The site on ribonuclease H considered here poses a mixed chemical problem: an antibody must cover a face of strands bearing acidic, basic and aromatic side chains, together with a neighbouring loop and the start of a charged helix.

The target sequence is: MKQVDIFTDGACSGNPGPGGWGAVLRYGDKEKELFGGEAETTNNRMELMAAISSLNALKSPCEVNLYTDSKYVMDGISKWIFGWKKNGWKTADKKPVKNAELWQALEEARNRHQVTLHWVKGHAGHPENERADELARKGMEPFKRK

The starting antibody Fv is: VH: QVQLQESGPGLVKPSETLSLTCTVSGFSITKYYWHWVRQAPGKGLEWLGVIRSKGKTNYNTPFTSRLTISVDTSKNQFSLKLSSVTAADTAVYYCARLDVPYFGHWGQGTLVTVSS VL: EIVLTQSPDFQSVTPKEKVTITCRASQSVDTYLHWYQQKPDQSPKLLIKHAKQLMSGIPSRFSGSGSGTDFTLTINSLEAEDAATYYCQQYSKSTLTFGQGTKLEIK

Co-folded model of the target and the binder:
């Protein structure tokens, strides 16, 4: 099973507003850079999109270390997702979980691989996450206007 | 395949400046962050510092006044200068690429002796 | 600064034996603890990343465990080629530190 490192970041101008996501995928000496954007989104949605898109770019099952500075992504996967799955993706008030469709896509994507998530507190000392931030801003740029 | 190779004088006089260059092949120096690590004879590994995107540096605290790390992107090289050296600076010097958060690529190392 | 303290500093070992090396961090490093092997006149070689993830091409007799402050490198059936110095390493708080090393020699 291939060992892949993934570094993700999301960015958003406004709330809601233009947003972008970026990822760096590293396999040995090889790298792949991914990015995208949306005109009307949130930072949390872009953080989720970065993780989903990068995992879906893998063509076969991999052992993955995924590095994110998103507490939202970390808490969702490590804590909240267990209750959401048990309750049919509803909150205690029986309302849909925010971003449920993206959480479902992330769960499906990570289940195709062996994923370990790592929380990167800020960007300092993590050059690949700094590059992912640059890619997220690049992805957002076409949607920043007016 | 990424390869790193240290080069420079093996002998430096006390009080002078130790100067080394690391040549990177098989990969663009602009995409990763590049480190210097040293090892005094019979001793452990000591991290010196890093140069990051667009020339930003971070140095290990004991070296902040004496250490300069720089990059030459046209030659795919980065360099170390350590000023005012003493015998305590005698060591094998390694250049390395950090594959965050661990070192996945190392040069062969070069011994620099500080002696009159 | 996070100090990494290895134990033992030195151990004389016999082939086929199980060998255990420990690394203790002065503060929690979660699972961000990595192990290197260094043979004489060679560069360090990464064996294990993130406390327990064996690098591709490293023999399965090597394993790692631990989290937080206490970590262990185990060689389950020592081979003569495993005689080397072993270092733990962490990266947090803008600096890198290494343990002082553990030297293994064949009896």
């Amino acid at each position: 099973m291939k060992q892949v490192d993934i570094f993700t970041d999301g960015a958003c101008s406004g709330n809601p507003g233009p947003g972008g996501w970026g990822a760096v995928l590293r396999y040995g000496d090889k790298e792949k850079e991914l990015f995208g954007g949306e005109a009307e989104t949130t930072n949390n949605r872009m953080e989720l999109m970065a993780a989903i898109s990068s995992l879906n770019a893998l063509k076969s099952p991999c052992e993955v270390n995924l590095y994110t500075d998103s507490k939202y992504v970390m808490d969702g996967i490590s804590k909240w997702i267990f209750g959401w799955k048990k309750n049919g993706w509803k909150t205690a008030d029986k309302k849909p979980v925010k971003n449920a469709e993206l959480w479902q896509a992330l769960e499906e994507a990570r289940n195709r691989h062996q994923v370990t998530l790592h929380w990167v507190k800020g960007h300092a000392g993590h050059p690949e996450n700094e590059r992912a931030d640059e890619l997220a801003r690049k992805g957002m740029e076409p949607f920043k206007r007016k | 395949q990424v390869q790193l190779q240290e080069s420079g004088p093996g002998l430096v006089k006390p009080s002078e400046t130790l100067s080394l260059t690391c040549t990177v092949s098989g990969f663009s120096i602009t995409k990763y962050y590049w480190h210097w690590v040293r090892q005094a004879p019979g001793k452990g590994l000591e991290w010196l510092g890093v140069i990051r995107s667009k020339g930003k540096t971070n140095y290990n605290t004991p070296f902040t006044s004496r250490l300069t790390i720089s990059v030459d992107t046209s030659k795919n090289q980065f360099s170390l200068k350590l000023s005012s050296v003493t015998a305590a600076d005698t060591a094998v010097y390694y250049c390395a690429r950090l594959d965050v958060p661990y070192f996945g690529h190392w040069g062969q190392g070069t011994l620099v002796t500080v002696s009159s | 600064e996070i100090v990494l303290t290895q134990s033992p500093d030195f151990q004389s070992v016999t082939p086929k034996e199980k060998v255990t090396i420990t690394c203790r961090a002065s503060q929690s490093v979660d699972t961000y603890l990595h192990w290197y092997q260094q043979k004489p006149d060679q560069s360090p070689k990464l064996l294990i990343k993130h406390a327990k993830q064996l690098m591709s091409g490293i023999p399965s007799r090597f394993s790692g465990s631990g989290s937080g402050t206490d970590f262990t490198l185990t060689i389950n059936s020592l081979e003569a080629e495993d005689a080397a110095t072993y270092y733990c390493q962490q990266y947090s708080k803008s600096t890198l530190t290494f343990g002082q090393g553990t030297k293994l020699e064949i009896k």

All structures and binding outcomes here are predicted, not measured. Antibody residues are marked heavy or light and numbered sequentially along each chain. The starting design serves as the current lead until a candidate surpasses it.

The first candidate changes heavy histidine 105 to asparagine in CDR-H3, where the histidine hydrogen-bonds to target Asp29. Versus the current lead, it is predicted to bind far worse. No reliable complex emerges; asparagine can donate hydrogen bonds but may fall short of this carboxylate.

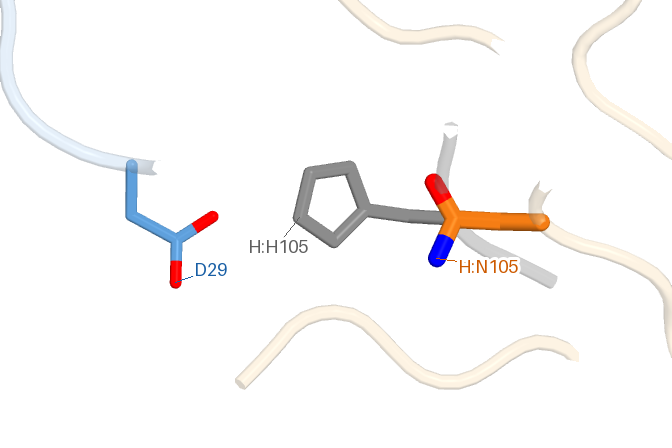
Heavy histidine 105 (gray) to asparagine (orange), with target Asp29 (blue). Throughout, dashed lines are the polar contacts of just the one model drawn; the text follows the consensus of the predictions, so the two can differ.

The next pairs heavy tyrosine 32 to lysine in CDR-H1 with heavy arginine 97 to asparagine in CDR-H3. The tyrosine rests against target Arg26 and Glu31, hydrogen-bonding to the latter, while the arginine grazes target Gly28 and Asp29. Predicted affinity falls sharply. The binding geometry is unresolved, and neither replacement can be blamed alone.

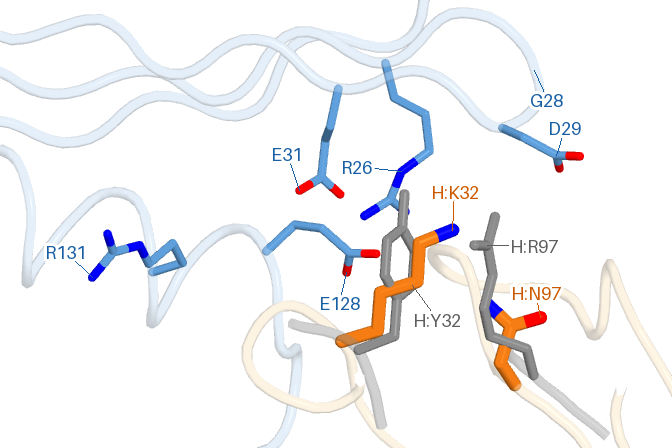
Heavy tyrosine 32 to lysine and arginine 97 to asparagine, with target Arg26, Gly28, Asp29 and Glu31.

Light tyrosine 32 to asparagine alters a CDR-L1 residue lying against target His118. The replacement greatly weakens modelled binding. No dependable placement is found, perhaps because a small amide cannot supply the ring's broad surface.

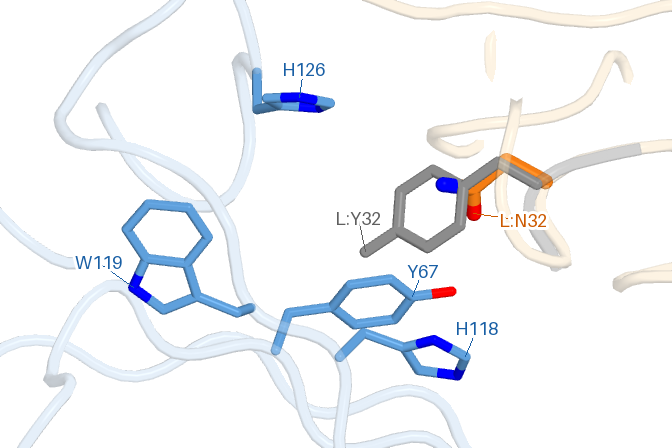
Light tyrosine 32 to asparagine, with target Tyr67, His118, Trp119 and His126.

Light serine 94 to tyrosine changes a CDR-L3 residue with no consistent target contact. This candidate is predicted to bind better and becomes the current lead. The tyrosine lies along target Gly125, His126 and Pro127 and hydrogen-bonds to Glu128, suggesting that a larger side chain spans a gap serine leaves open. Elsewhere, heavy Arg97 gains a salt bridge to target Asp29, while heavy Val2 and light Leu54 lose backbone hydrogen bonds.

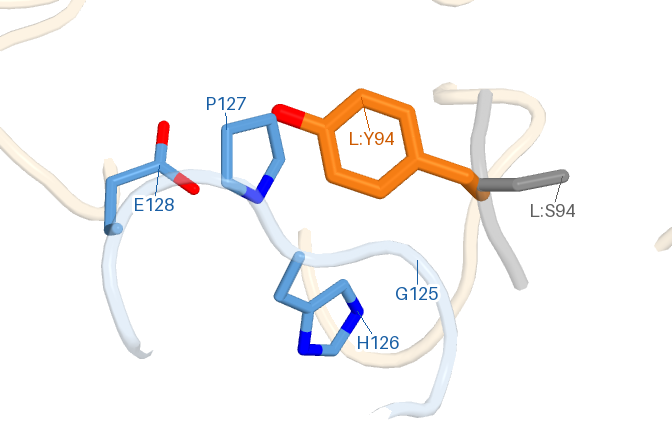
Light serine 94 to tyrosine, with target Gly125, His126, Pro127 and Glu128.

Heavy serine 53 to threonine adds a methyl group at a CDR-H2 position that makes no lasting contact. Computed affinity stays about level, and the lead is unchanged. Threonine only brushes target Glu130, apparently too lightly to matter.

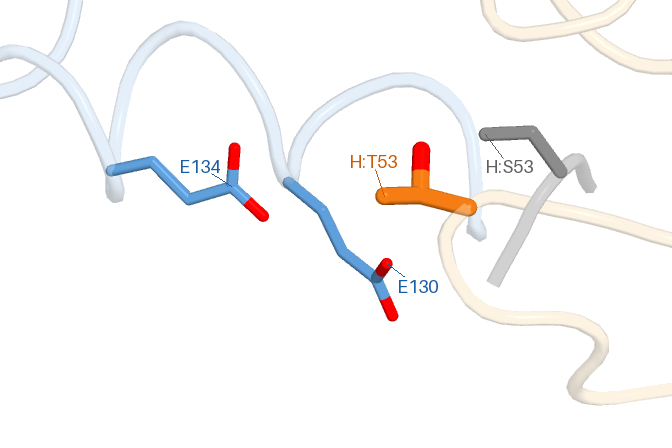
Heavy serine 53 to threonine, with target Glu130 and Glu134 and the earlier antibody superimposed on the new pose.

Another candidate combines heavy asparagine 58 to aspartate in CDR-H2 with light tyrosine 32 to leucine. The asparagine skims target Gly125; the tyrosine now sits against target Tyr67 and hydrogen-bonds to the Trp119 backbone. The pair severely weakens predicted binding, leaving no trustworthy complex. Loss of the ring and hydroxyl may be responsible, but so may the added charge.

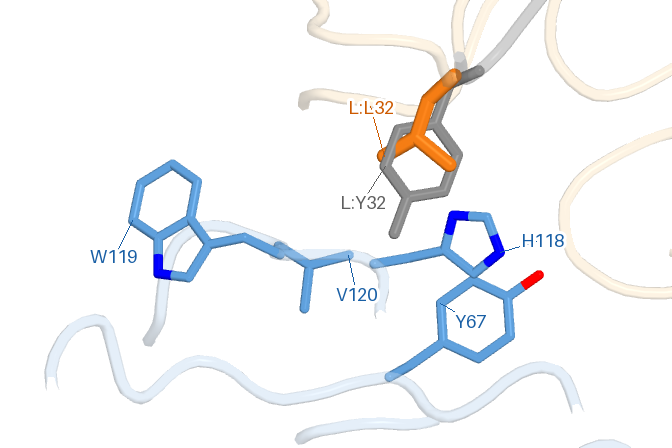
Light tyrosine 32 to leucine, with target Tyr67, His118, Trp119 and Val120.

Heavy valine 100 to aspartate changes a CDR-H3 residue that touches target Phe7 and Glu128 and hydrogen-bonds through its backbone to target Arg26. Versus the current lead, it is expected to bind far worse. Its placement is uncertain, but a carboxylate plausibly suits neither the aromatic neighbour nor the acidic one.

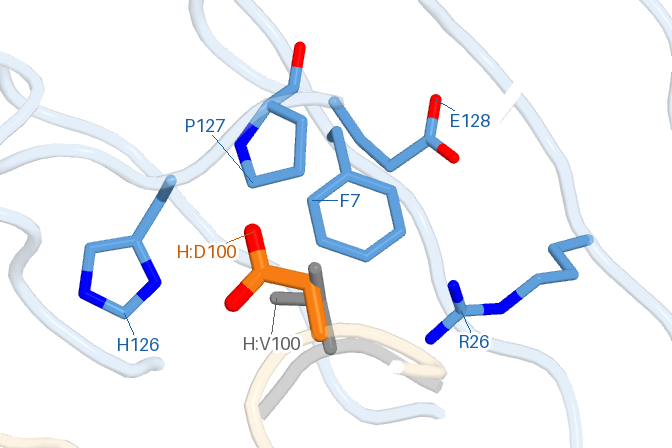
Heavy valine 100 to aspartate, with target Phe7, Arg26 and Glu128.

Light tyrosine 32 to asparagine returns, now in a lead where the tyrosine engages target Tyr67 and the Trp119 backbone. Modelled affinity falls steeply, again without a settled complex. The repeat suggests a need for tyrosine's ring, hydroxyl or both.

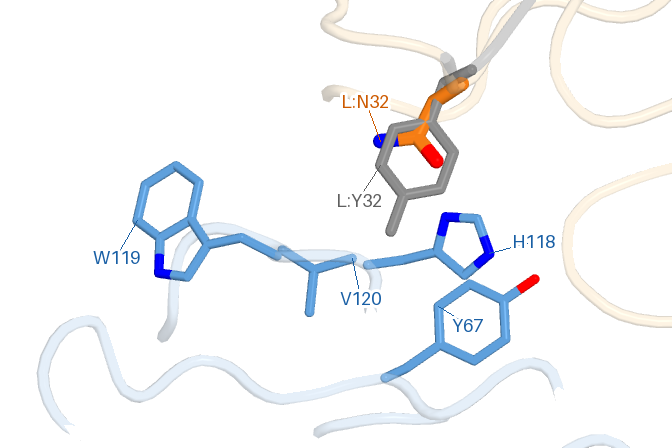
Light tyrosine 32 to asparagine, with target Tyr67, His118, Trp119 and Val120.

Light histidine 50 to tyrosine alters CDR-L2, where the histidine nestles against target Tyr67 and His118 and hydrogen-bonds to Tyr67. The replacement greatly weakens computed binding. No credible arrangement results; the longer side chain may crowd a space where imidazole both fits and bonds.

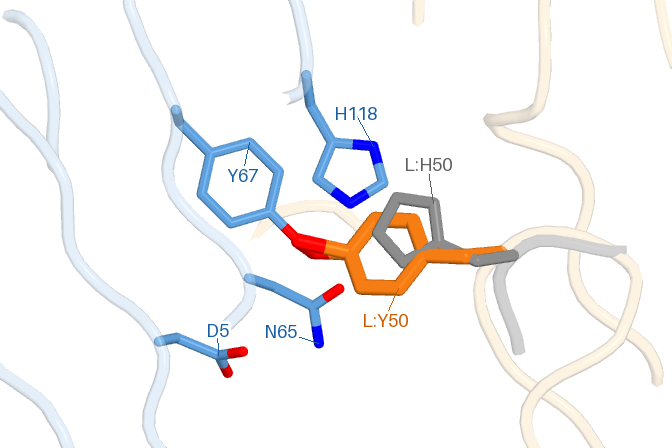
Light histidine 50 to tyrosine, with target Asp5, Asn65, Tyr67 and His118.

Heavy tyrosine 32 to leucine exchanges the ring resting on target Arg26 and Glu31 for a branched chain. It is predicted to bind worse than the current lead. Leucine scarcely reaches either residue, so this charged patch seems to prefer a longer, flatter, partly polar partner.

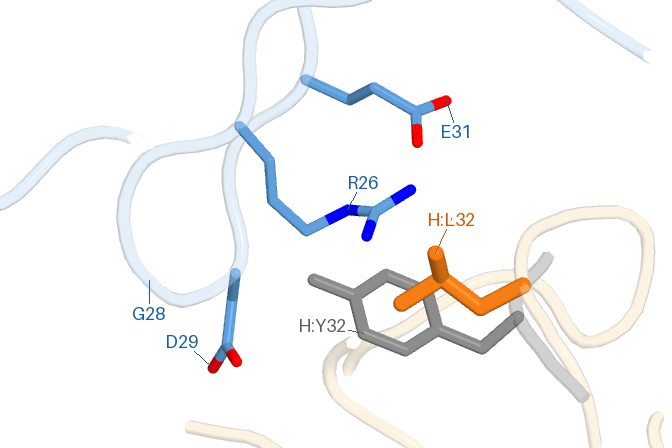
Heavy tyrosine 32 to leucine, with target Arg26, Gly28, Asp29 and Glu31.

Light tyrosine 94 to leucine replaces the residue covering target Gly125 through Pro127 and bonding to Glu128. Predicted affinity holds roughly level, and the lead keeps tyrosine. Leucine settles against target Ala124, while light Lys49 loses a hydrogen bond to target Gln3. Reaching this loop appears to matter more than the hydroxyl does.

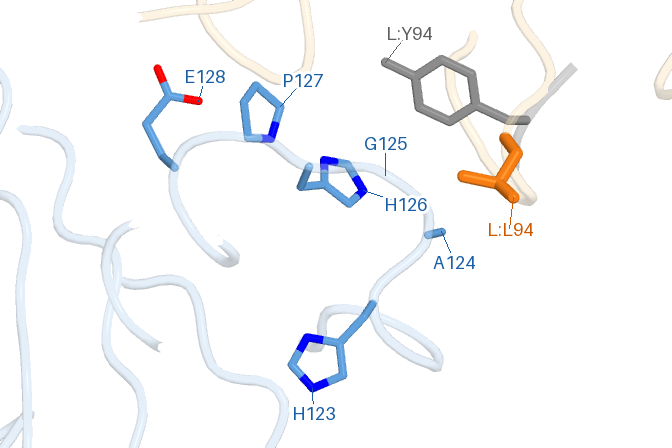
Light tyrosine 94 to leucine, with target His123 through Glu128.

Heavy valine 100 to phenylalanine revisits the position beside target Phe7, Glu128 and Arg26. The replacement greatly improves predicted binding and joins the current lead. The ring contacts target Phe7, Tyr67, Val120 and His126, with backbone hydrogen bonds to Arg26 and Glu128. It probably fills a largely aromatic hollow that valine only partly occupies. Among other shifts, heavy Tyr32 gains a hydrogen bond to target Arg26 and heavy Arg97 loses its salt bridge.

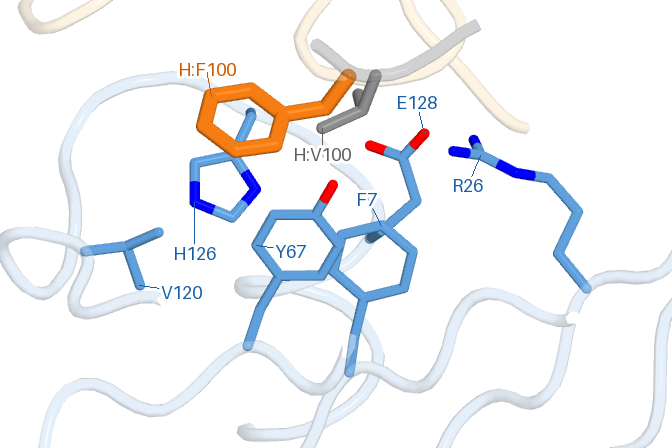
Heavy valine 100 to phenylalanine, with target Phe7, Tyr67, Val120 and His126.

Heavy arginine 52 to leucine changes a CDR-H2 residue salt-bridged to target Glu130. It is modelled to bind about as well as the current lead and is not retained. Leucine merely grazes target Gly125. Heavy Phe27 gains contact with target Glu31, while heavy Lys31 and Arg97 approach like charges. The bridge may contribute little, or these shifts may offset its loss.

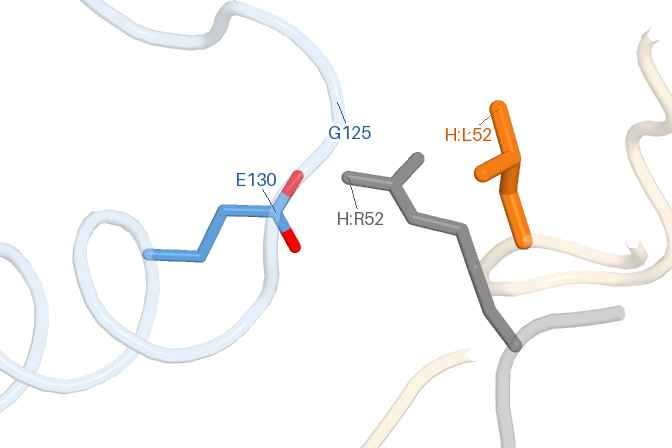
Heavy arginine 52 to leucine, with target Gly125 and Glu130.

Heavy tyrosine 102 to aspartate alters a CDR-H3 residue hydrogen-bonded to target Asp5. Expected affinity drops sharply, and the complex is poorly defined. A short, negative side chain would likely forfeit that bond and could repel its former partner.

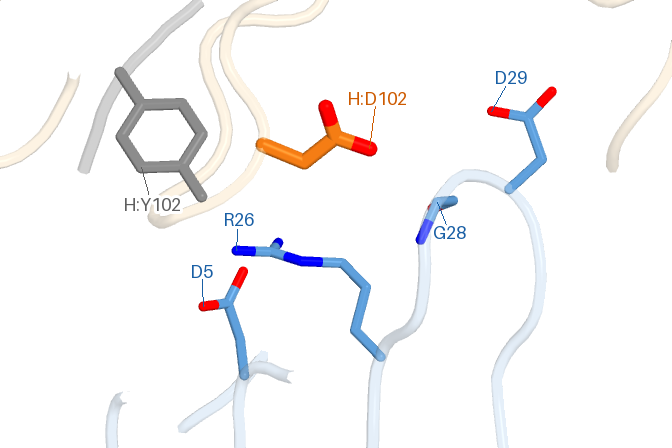
Heavy tyrosine 102 to aspartate, overlaid on the earlier pose, with target Asp5, Arg26, Gly28 and Asp29.

Heavy lysine 31 to histidine in CDR-H1 comes with heavy proline 101 to phenylalanine in CDR-H3. The lysine forms a salt bridge with target Glu31, and the proline leans on target Tyr67. Together the replacements greatly weaken predicted binding. The histidine touches and hydrogen-bonds to target Arg131, and the new ring meets target Phe7, Tyr67, Val120 and His126. These contacts do not explain the decline. Competition with heavy Phe100 or an altered loop shape is possible, but neither replacement is tested alone.

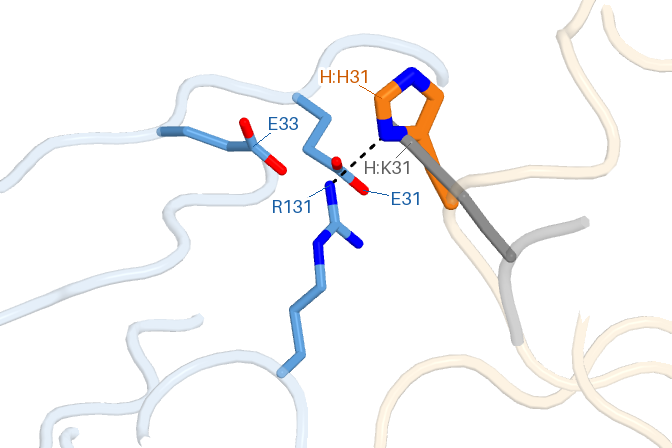
Heavy lysine 31 to histidine, with target Glu31, Glu33 and Arg131.

Heavy phenylalanine 103 to leucine in CDR-H3 accompanies light threonine 95 to isoleucine in CDR-L3; neither original residue consistently touches the target. The candidate is predicted to bind better, and both replacements enter the current lead. The new residues also lack persistent contacts, though heavy Phe27 now meets target Glu31 and heavy Tyr32 loses its bond to target Arg26. An indirect effect on loop packing is plausible, and credit cannot be divided.

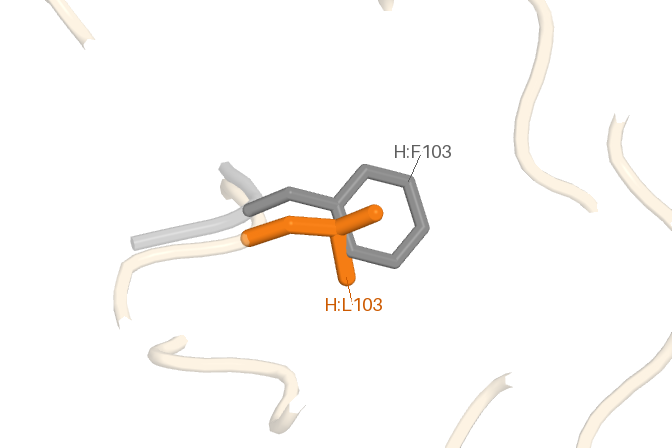
Heavy phenylalanine 103 to leucine, with no target residue near enough to show.

Light serine 56 to alanine changes a CDR-L2 residue whose backbone hydrogen-bonds to target Gln3. Computed affinity stays about level, so serine remains. The bond persists, consistent with its needing no side-chain hydroxyl.

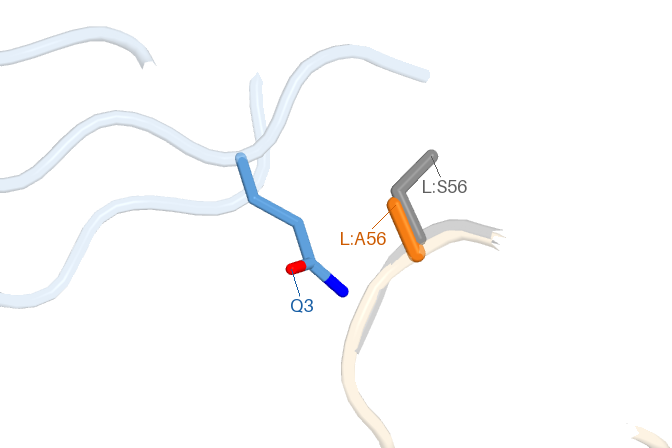
Light serine 56 to alanine, with target Gln3.

The best design overall carries heavy Phe100 and Leu103 with light Tyr94 and Ile95. Its interface is confidently modelled, and it is predicted to bind far better than the start.

Its sequence is: VH: QVQLQESGPGLVKPSETLSLTCTVSGFSITKYYWHWVRQAPGKGLEWLGVIRSKGKTNYNTPFTSRLTISVDTSKNQFSLKLSSVTAADTAVYYCARLDFPYLGHWGQGTLVTVSS VL: EIVLTQSPDFQSVTPKEKVTITCRASQSVDTYLHWYQQKPDQSPKLLIKHAKQLMSGIPSRFSGSGSGTDFTLTINSLEAEDAATYYCQQYSKYILTFGQGTKLEIK

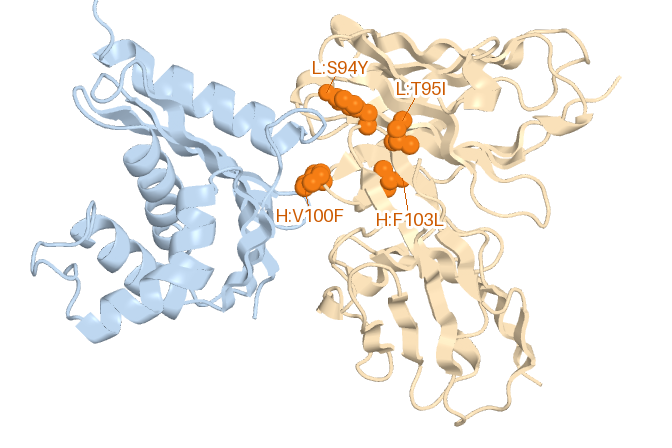
The final complex, with the target pale blue, the antibody pale orange and side chains differing from the start as orange spheres.

The predictions favor, above all, a large aromatic side chain at heavy 100, set among target Phe7, Tyr67, Val120 and His126. Around it they favor light Tyr32 and His50 against target Tyr67, tyrosine at heavy 32, and heavy Tyr102 and His105 as hydrogen-bond partners for target Asp5 and Asp29. Light 94 appears to need enough bulk to reach the loop around target Gly125, which tyrosine and leucine both supply. Heavy Leu103 and light Ile95 are favored as a pair, while heavy 52, heavy 53 and light 56 tolerate the replacements tried.

The predictions argue against aspartate at heavy 100 or 102, nonaromatic replacements for either chain's Tyr32, tyrosine at light 50, asparagine at heavy 105, and heavy His31 combined with Phe101. They point to a binder that fills the aromatic hollow while preserving the rings and hydrogen bonds around it.